The target is a DUF3240 domain-containing protein, possibly just one domain of it: MPEQVIFTLNVPTDLKDDVVDKLITFSSITGFNLKTISGYSKEHSQFDIAEQVEGYRAFYQIEVLIPLTDIKQLKASLNPICQPAKLKYWLTPVIESAHF

The starting design is an antibody Fv: VH: QVQLVQSGAEVKKPGASVKVSCKAFGYTFTDYFIHWVRQAPGQGLEWVGWIHINIPYQRYAQKFQGRVTMTRDTSISTAYMELSRLRSDDTAVYYCARTEGDLHLALASWGQGTMVTVSS VL: DIQMTQSPSSVSASVGDRVTIACQASQYISGELNWYQQRPGKAPQLLIYKGSDLHSGVPSRFSGSGSGTDFTLTINSLQPEDFATYYCQQNLLLKLTFGGGTKLEIK

Predicted complex (target, then binder):
């Protein structure tokens, strides 16, 4: 079992600030990365008009290094924001994390 | 004992700015967040924004974007809210409030309020 | 944004009565709902957090219930000092929203 994981979450622009606010309140998170990505999907049910024309959806991808033991709390905190929007997340095991 | 002490009442003209202070006592100022909430006379409570004390992060209600700035001075355990381009409907009591703790973010401690009156 | 709808807007009751105040969120907020009491001329004071947990020093005659979108504040055996306005507030999001308030008047 890895000691730490990277929690990765794709967040639409309209939910990004609310998710970031939640992450900022977690004391076990010392920081996170925010990236702009373009997501391509054959499922169009959530696209706005501009996205429907372009065939993709603009997202922020958030990466959080966090202890595995804190994942349950993090998911519970985010679930009411993320579950209604069916936001995609995944966990990546971390072999080692340290500072030089 | 936790205490938040705010600056005194202000009378301003439309178009001016006001800066309200909130000095914290009885706890480690950098461990908690500060929310600002206002209440117009005879009206309910309206959230203005919040500031993270330990890092430079703040968030404002959409209605105040571009007019409000929240800052802090950790050396004197004081948070500030500055509201610019004042108009008569900004007349309100402005409260600072601190979150209870890490487990829940309810506003357990409130300042006494600062009346800001905007009149020509 | 999450809208909070409080009812009734005012209620008159006698000392000793049981009073209930309702609060409804426009979307699911789980149990992230707080209740505040505001006496005339005073700052609000926290009564209940996380839907049902009593804040330190709050009399046991106050109770909160509900989850999801529908929440209730109950005052059992109303006392003269309970004359105040009561607000619900969600903090599922850190961009807070408050209910419109319920003014409790004592007959």
């Amino acid at each position: 079992m890895p000691e730490q994981v990277i929690f990765t979450l794709n967040v639409p622009t309209d939910l990004k600030d609310d998710v970031v606010d939640k992450l900022i309140t977690f004391s076990s998170i010392t920081g996170f990365n925010l990236k702009t990505i373009s997501g391509y999907s054959k499922e169009h049910s959530q696209f706005d008009i501009a996205e429907q024309v372009e065939g993709y959806r603009a997202f922020y991808q958030i990466e959080v290094l966090i202890p595995l033991t804190d994942i349950k709390q993090l998911k519970a905190s985010l679930n009411p924001i993320c579950q209604p929007a069916k936001l995609k997340y995944w966990l990546t095991p971390v072999i080692e994390s340290a500072h030089f | 004992q936790v205490q938040l002490v705010q600056s005194g009442a202000e009378v301003k003209k439309p178009g001016a700015s006001v800066k309200v202070s909130c000095k914290a006592f009885g706890y480690t100022f950098t461990d908690y967040f500060i929310h600002w909430v206002r209440q117009a006379p005879g009206q309910g409570l309206e959230w203005v924004g919040w500031i993270h004390i330990n890092i430079p992060y703040q968030r404002y209600a959409q209605k105040f974007q571009g007019r409000v700035t929240m800052t802090r001075d950790t050396s004197i355990s004081t948070a500030y809210m500055e509201l610019s381009r004042l108009r008569s409907d900004d007349t309100a009591v402005y409260y600072c409030a601190r979150t209870e703790g890490d487990l829940h973010l309810a506003l357990a401690s409130w300042g006494q309020g600062t009346m800001v009156t905007v009149s020509s | 944004d999450i809208q909070m709808t409080q009812s009734p807007s005012s209620v008159s009751a006698s000392v000793g009565d049981r009073v209930t105040i309702a609060c409804q969120a426009s979307q699911y907020i789980s149990g992230e709902l707080n209740w505040y009491q505001q006496r005339p001329g005073k700052a609000p004071q926290l009564l209940i957090y996380k839907g049902s947990d009593l804040h330190s020093g709050v009399p046991s005659r106050f109770s909160g219930s509900g989850s999801g979108t529908d929440f209730t504040l109950t005052i059992n055996s109303l006392q003269p000092e309970d004359f105040a306005t009561y607000y619900c507030q969600q903090n599922l999001l850190l961009k807070l929203t408050f209910g419109g308030g319920t003014k409790l008047e004592i007959k």

The structures and all effects on binding are a prediction model's estimates, and none has been measured. Binder residues carry H: or L: for the heavy or light chain, while target residues have no prefix. Numbering runs sequentially along each chain, not by an antibody scheme.

The Fv sits on a helical surface. From CDR-H2, H:Trp50, H:Tyr57 and H:Arg59 gather around Asp21, and H:His52 and H:Ile55 cover Ile24. Nearby, H:Phe33 rests on Thr25. CDR-L3, from L:Leu92 to L:Lys95, spans this helix and a second helical stretch at Pro80 and Ile81. This design is the first template, the best design so far against which each variant is compared.

## Variant 1: H:L105Y

H:Leu105, in CDR-H3, has no consistent contact with the target. The H:L105Y variant is predicted to bind more strongly than the template, and replaces it.

The tyrosine lies against Lys22 and Thr25 and hydrogen-bonds to Thr25. Its longer reach probably puts an idle position to use, outweighing the loss of the salt bridge from H:Arg59 to Asp17.

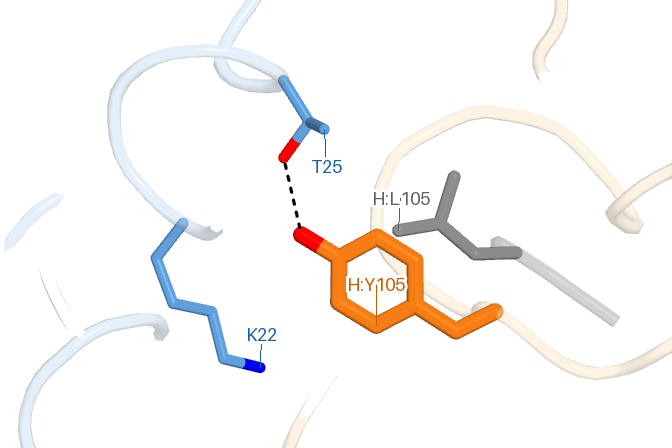
H:L105Y beside Lys22 and Thr25, with the old side chain gray, the new one orange and target residues blue. Throughout, dashed lines are the polar contacts of just the one model drawn; the description keeps to bonds found in a majority of the models.

## Variant 2: L:L93V

L:Leu93, in CDR-L3, touches Asp18 and Ile81. With L:L93V in place, the binder is expected to outperform the template, and the edit is kept.

Valine touches the same residues, so the contacts do not explain the gain. A shorter hydrophobic side chain may simply fit more easily between the helices.

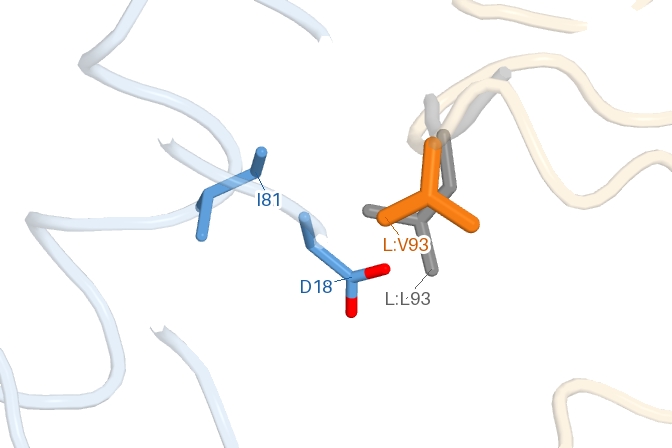
L:L93V with Asp18 and Ile81.

## Variant 3: H:Y57N and H:R59Y

In CDR-H2, H:Tyr57 covers Val20 and Ile24 and hydrogen-bonds to Asp21, while H:Arg59 now forms salt bridges with Asp17, Asp18 and Asp21. Together, H:Y57N and H:R59Y sharply reduce predicted affinity, and both are dropped.

The variant cannot be placed reliably on the target, so its contacts are unknown. Removing both the ring over a hydrophobic patch and the charge facing an acidic cluster is a plausible cause, but the two effects cannot be separated.

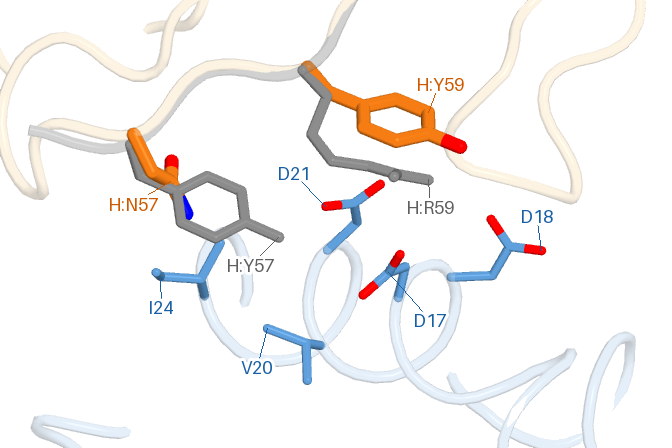
H:Y57N and H:R59Y laid onto the template's pose, with Asp17, Asp18, Val20, Asp21 and Ile24.

## Variant 4: L:V93H

L:Val93 sits against Asp18 and Ile81. Once L:V93H is made, the binder is expected to grip the target more loosely, so valine stays.

Histidine hydrogen-bonds to Asp18 but gives up Ile81, which L:Leu92 picks up. The L:Asn91 backbone also gains a bond to Lys22. These polar gains apparently do not make up for losing a compact hydrophobic residue.

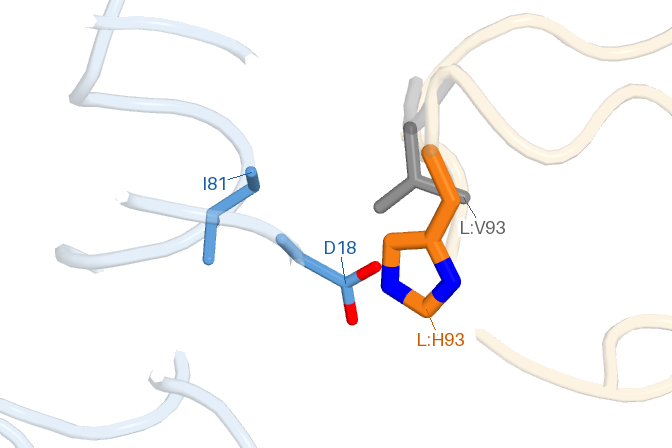
L:V93H with Asp18 and Ile81.

## Variant 5: L:L94I

L:Leu94, in CDR-L3, lies along Asp21 and Lys22. Introducing L:L94I lowers computed affinity, and the template is unchanged.

Isoleucine keeps Asp21 but misses Lys22. Although L:Leu92 gains Ile81, H:Trp50 loses Asp21 and H:Tyr105 loses its bond to Thr25. Branching closer to the backbone may disturb packing where the two chains meet the helix.

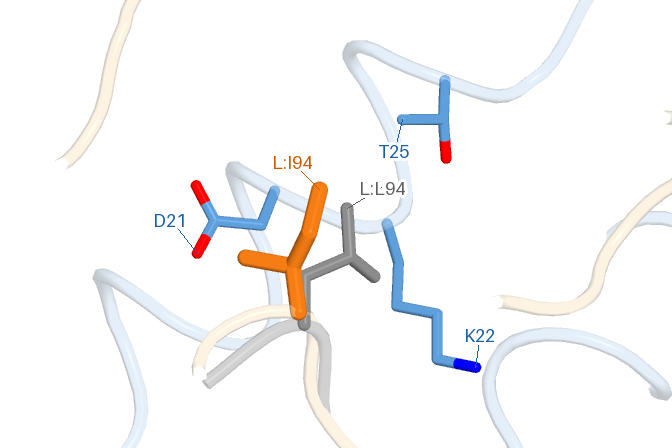
L:L94I with Asp21, Lys22 and Thr25.

## Variant 6: L:L92A

L:Leu92, in CDR-L3, touches Pro80 and hydrogen-bonds to Lys22 through its backbone. The L:L92A variant is predicted to bind more strongly and becomes the template.

Alanine retains both interactions, and L:Tyr28 in CDR-L1 now reaches Pro80 and Gln83, hydrogen-bonding to the latter. Trimming the leucine probably makes room for that ring to settle on the helix.

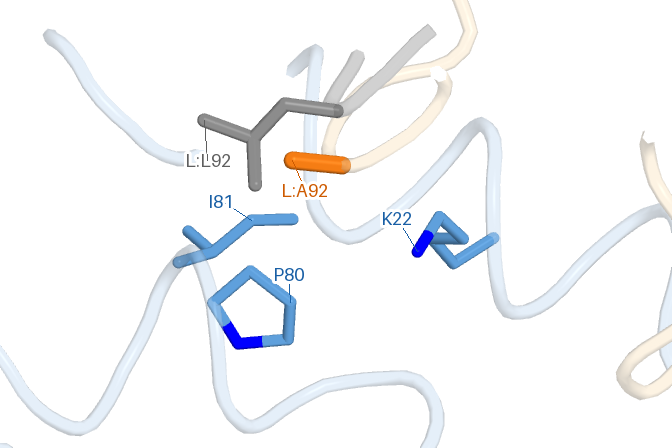
L:L92A with Lys22, Pro80 and Ile81.

## Variant 7: L:K95P

L:Lys95 ties CDR-L3 to Asp18 through a salt bridge. With L:K95P in place, the modelled binder falls far short of the template, so lysine stays.

Proline makes no lasting target contact. The L:Asn91 backbone gains a bond to Lys22, but L:Leu94 loses Lys22, H:Trp50 loses Asp21, and H:His52 loses its bond to the Ile24 backbone. Besides removing the charge, proline may bend the loop enough to shift both chains.

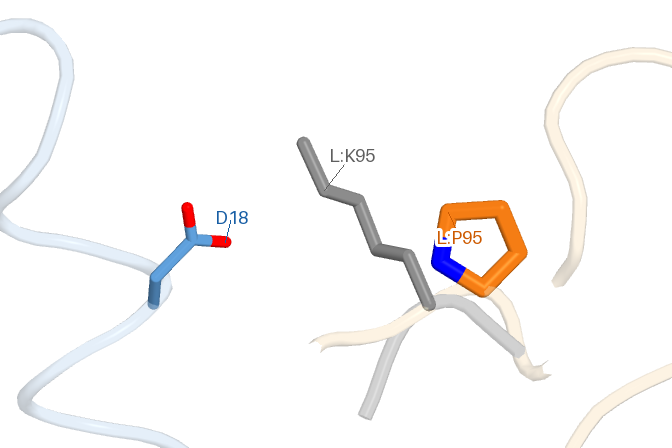
L:K95P with Asp18.

## Variant 8: L:N91S

L:Asn91, in CDR-L3, only grazes Lys22. The L:N91S substitution is roughly neutral for predicted affinity and is not kept.

Serine is just as peripheral, which may be why little changes. In CDR-H3, H:Asp102 loses a hydrogen bond to Ser27 and H:Leu103 loses Gln73, at no evident cost.

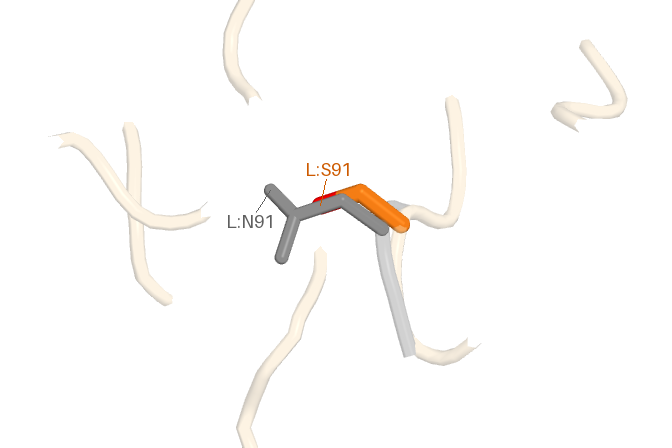
L:N91S, with no target residue close enough to be drawn.

## Variant 9: H:L103Y

H:Leu103, in CDR-H3, rests on Gln73. Once H:L103Y is made, the binder is expected to grip about as tightly as the template, which stays as it is.

Tyrosine keeps Gln73, adds Phe26 and hydrogen-bonds to Asp70, while the L:Asn91 backbone bonds to Lys22. The added contacts bring no clear benefit, perhaps because stripping water from polar groups offsets them.

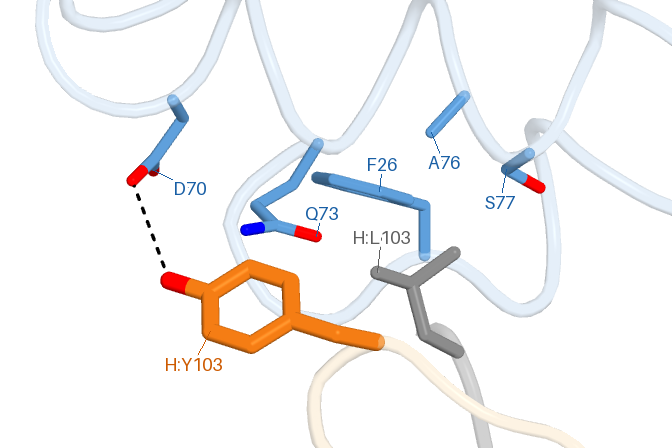
H:L103Y with Phe26, Asp70, Gln73, Ala76 and Ser77.

## Variant 10: L:S30T

L:Ser30, in CDR-L1, touches Pro80. Introducing L:S30T lowers predicted affinity, and the edit is dropped.

Threonine still touches Pro80, but L:Tyr28 loses both its Pro80 contact and its bond to Gln83. The extra methyl group may crowd the tyrosine out of position.

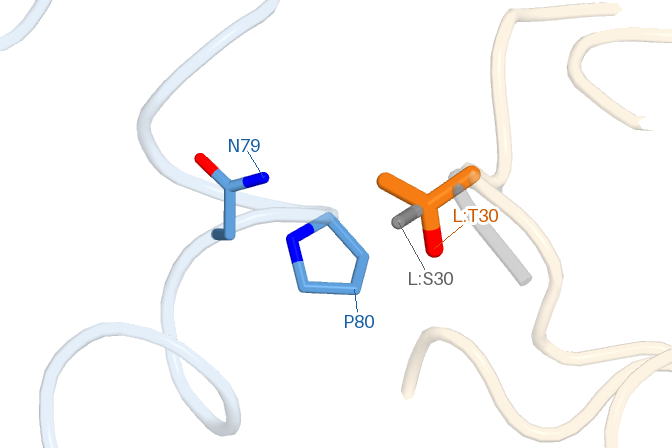
L:S30T with Asn79 and Pro80.

## Variant 11: L:L94I

L:L94I recurs on a template that now carries L:Ala92, with L:Leu94 still against Asp21 and Lys22. This variant is predicted to bind more weakly, so leucine stays.

Again isoleucine misses Lys22 and H:Trp50 loses Asp21. The same losses in two backgrounds suggest that leucine's shape matters here, beyond its hydrophobicity.

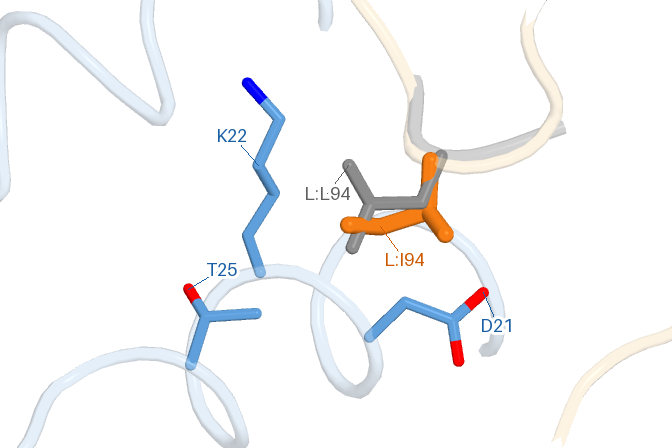
L:L94I with Asp21, Lys22 and Thr25.

## Variant 12: H:T99M and L:S30D

H:Thr99, in CDR-H3, has no stable target contact, and L:Ser30 touches Pro80. With H:T99M and L:S30D in place, the binder is predicted to outperform the template, and both edits are carried forward.

Methionine reaches Thr25, while aspartate keeps Pro80 and hydrogen-bonds to Asn79. H:Leu103 loses Gln73, and H:Tyr105 loses its bond to Thr25. The longer nonpolar side chain, the new hydrogen bond or both could account for the gain, since neither edit is tested alone.

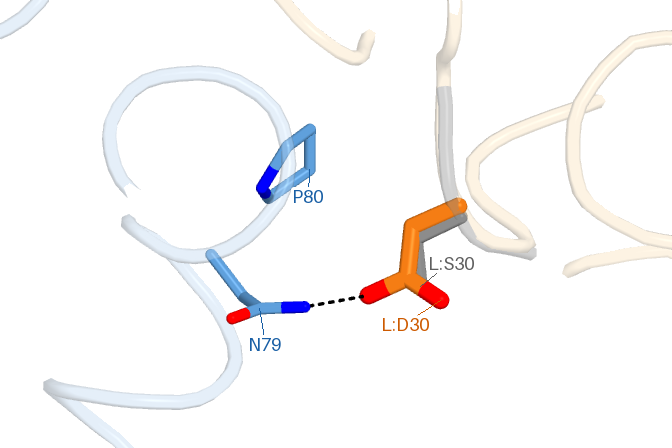
L:S30D with Asn79 and Pro80.

## Variant 13: H:Y57R

H:Tyr57 lies across Val20, Asp21 and Ile24, hydrogen-bonding to Asp21. The H:Y57R substitution reduces computed affinity and is not kept.

Arginine forms salt bridges with Asp17 and Asp21 and still touches Val20 and Ile24. Elsewhere, H:Phe33 gains Ile24 and H:Tyr105 regains Thr25, but H:Trp50 and H:Met99 lose Thr25 and H:Asp102 loses Phe26. With H:Arg59 already serving these aspartates, another positive charge is probably worth less than a rigid ring.

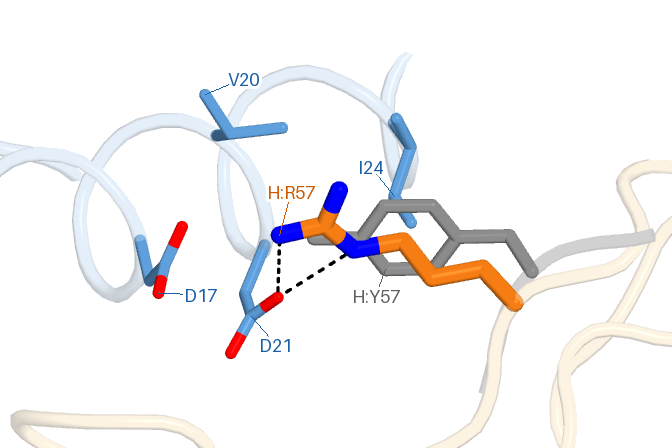
H:Y57R with Asp17, Val20, Asp21 and Ile24.

## Variant 14: H:W50R and L:K95R

H:Trp50 spans Asp21, Ile24 and Thr25, and L:Lys95 pairs with Asp18. Once H:W50R and L:K95R are made, the binder is expected to grip more loosely, and neither is kept.

L:Arg95 preserves the Asp18 salt bridge. H:Arg50 gains one with Asp21 but leaves Ile24 and Thr25, which H:Phe33 and H:Tyr105 respectively pick up. H:His52 loses its bond to Ile24, and H:Tyr57 its packing against Val20 and Asp21. Losing the broad tryptophan ring may unsettle CDR-H2, though either edit could contribute.

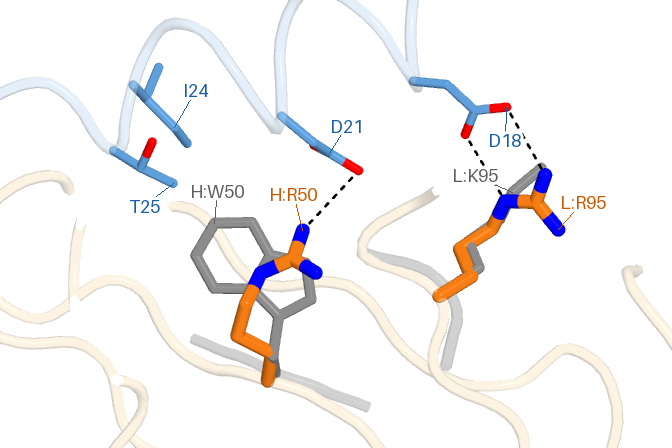
H:W50R and L:K95R with Asp18, Asp21, Ile24 and Thr25.

## Variant 15: H:A108G

H:Ala108, in CDR-H3, makes no sustained contact with the target. Introducing H:A108G leaves predicted affinity about the same, and the template stands.

Glycine does not engage the target either, so the methyl group probably matters little to the interface.

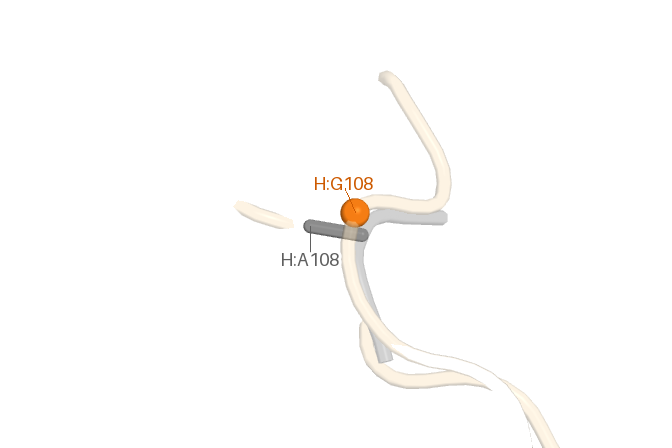
H:A108G, with no target residue close enough to be drawn.

## What the target wants

The best design carries H:T99M, H:L105Y, L:S30D, L:L92A and L:L93V. Its interface is confidently modelled, and it is predicted to bind far better than the starting design.

Its sequence is: VH: QVQLVQSGAEVKKPGASVKVSCKAFGYTFTDYFIHWVRQAPGQGLEWVGWIHINIPYQRYAQKFQGRVTMTRDTSISTAYMELSRLRSDDTAVYYCARMEGDLHYALASWGQGTMVTVSS VL: DIQMTQSPSSVSASVGDRVTIACQASQYIDGELNWYQQRPGKAPQLLIYKGSDLHSGVPSRFSGSGSGTDFTLTINSLQPEDFATYYCQQNAVLKLTFGGGTKLEIK

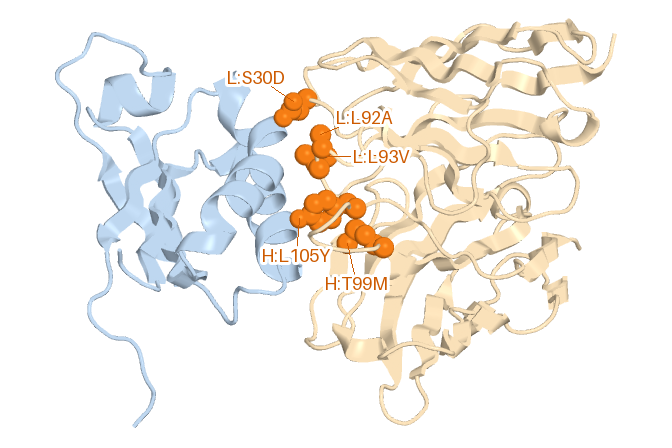
The whole final complex, with the target pale blue, the binder pale orange and side chains that differ from the start as orange spheres.

On the helix from Asp17 to Thr25, the predictions favor positive charge at H:Arg59 and L:Lys95 to meet the aspartates, with aromatic rings at H:Trp50 and H:Tyr57 over the surface around Ile24. They also favor the reach of H:Tyr105, which ends up against Lys22 and hydrogen-bonded to Ser77.

In CDR-L3, they favor closely fitted nonpolar side chains: small L:Ala92, compact L:Val93 against Ile81, and L:Leu94 along Asp21 and Lys22. The small residue seems to leave room for L:Tyr28 at Pro80 and Gln83. H:Met99 on Thr25 and L:Asp30 at Asn79 are supported only as a pair.

The predictions disfavor proline at L:95, histidine at L:93, and the beta-branched isoleucine at L:94 and threonine at L:30. Every variant that replaces H:Trp50 or H:Tyr57 also fares worse, even when it gains salt bridges. An added polar contact is therefore best judged alongside the packing it may displace.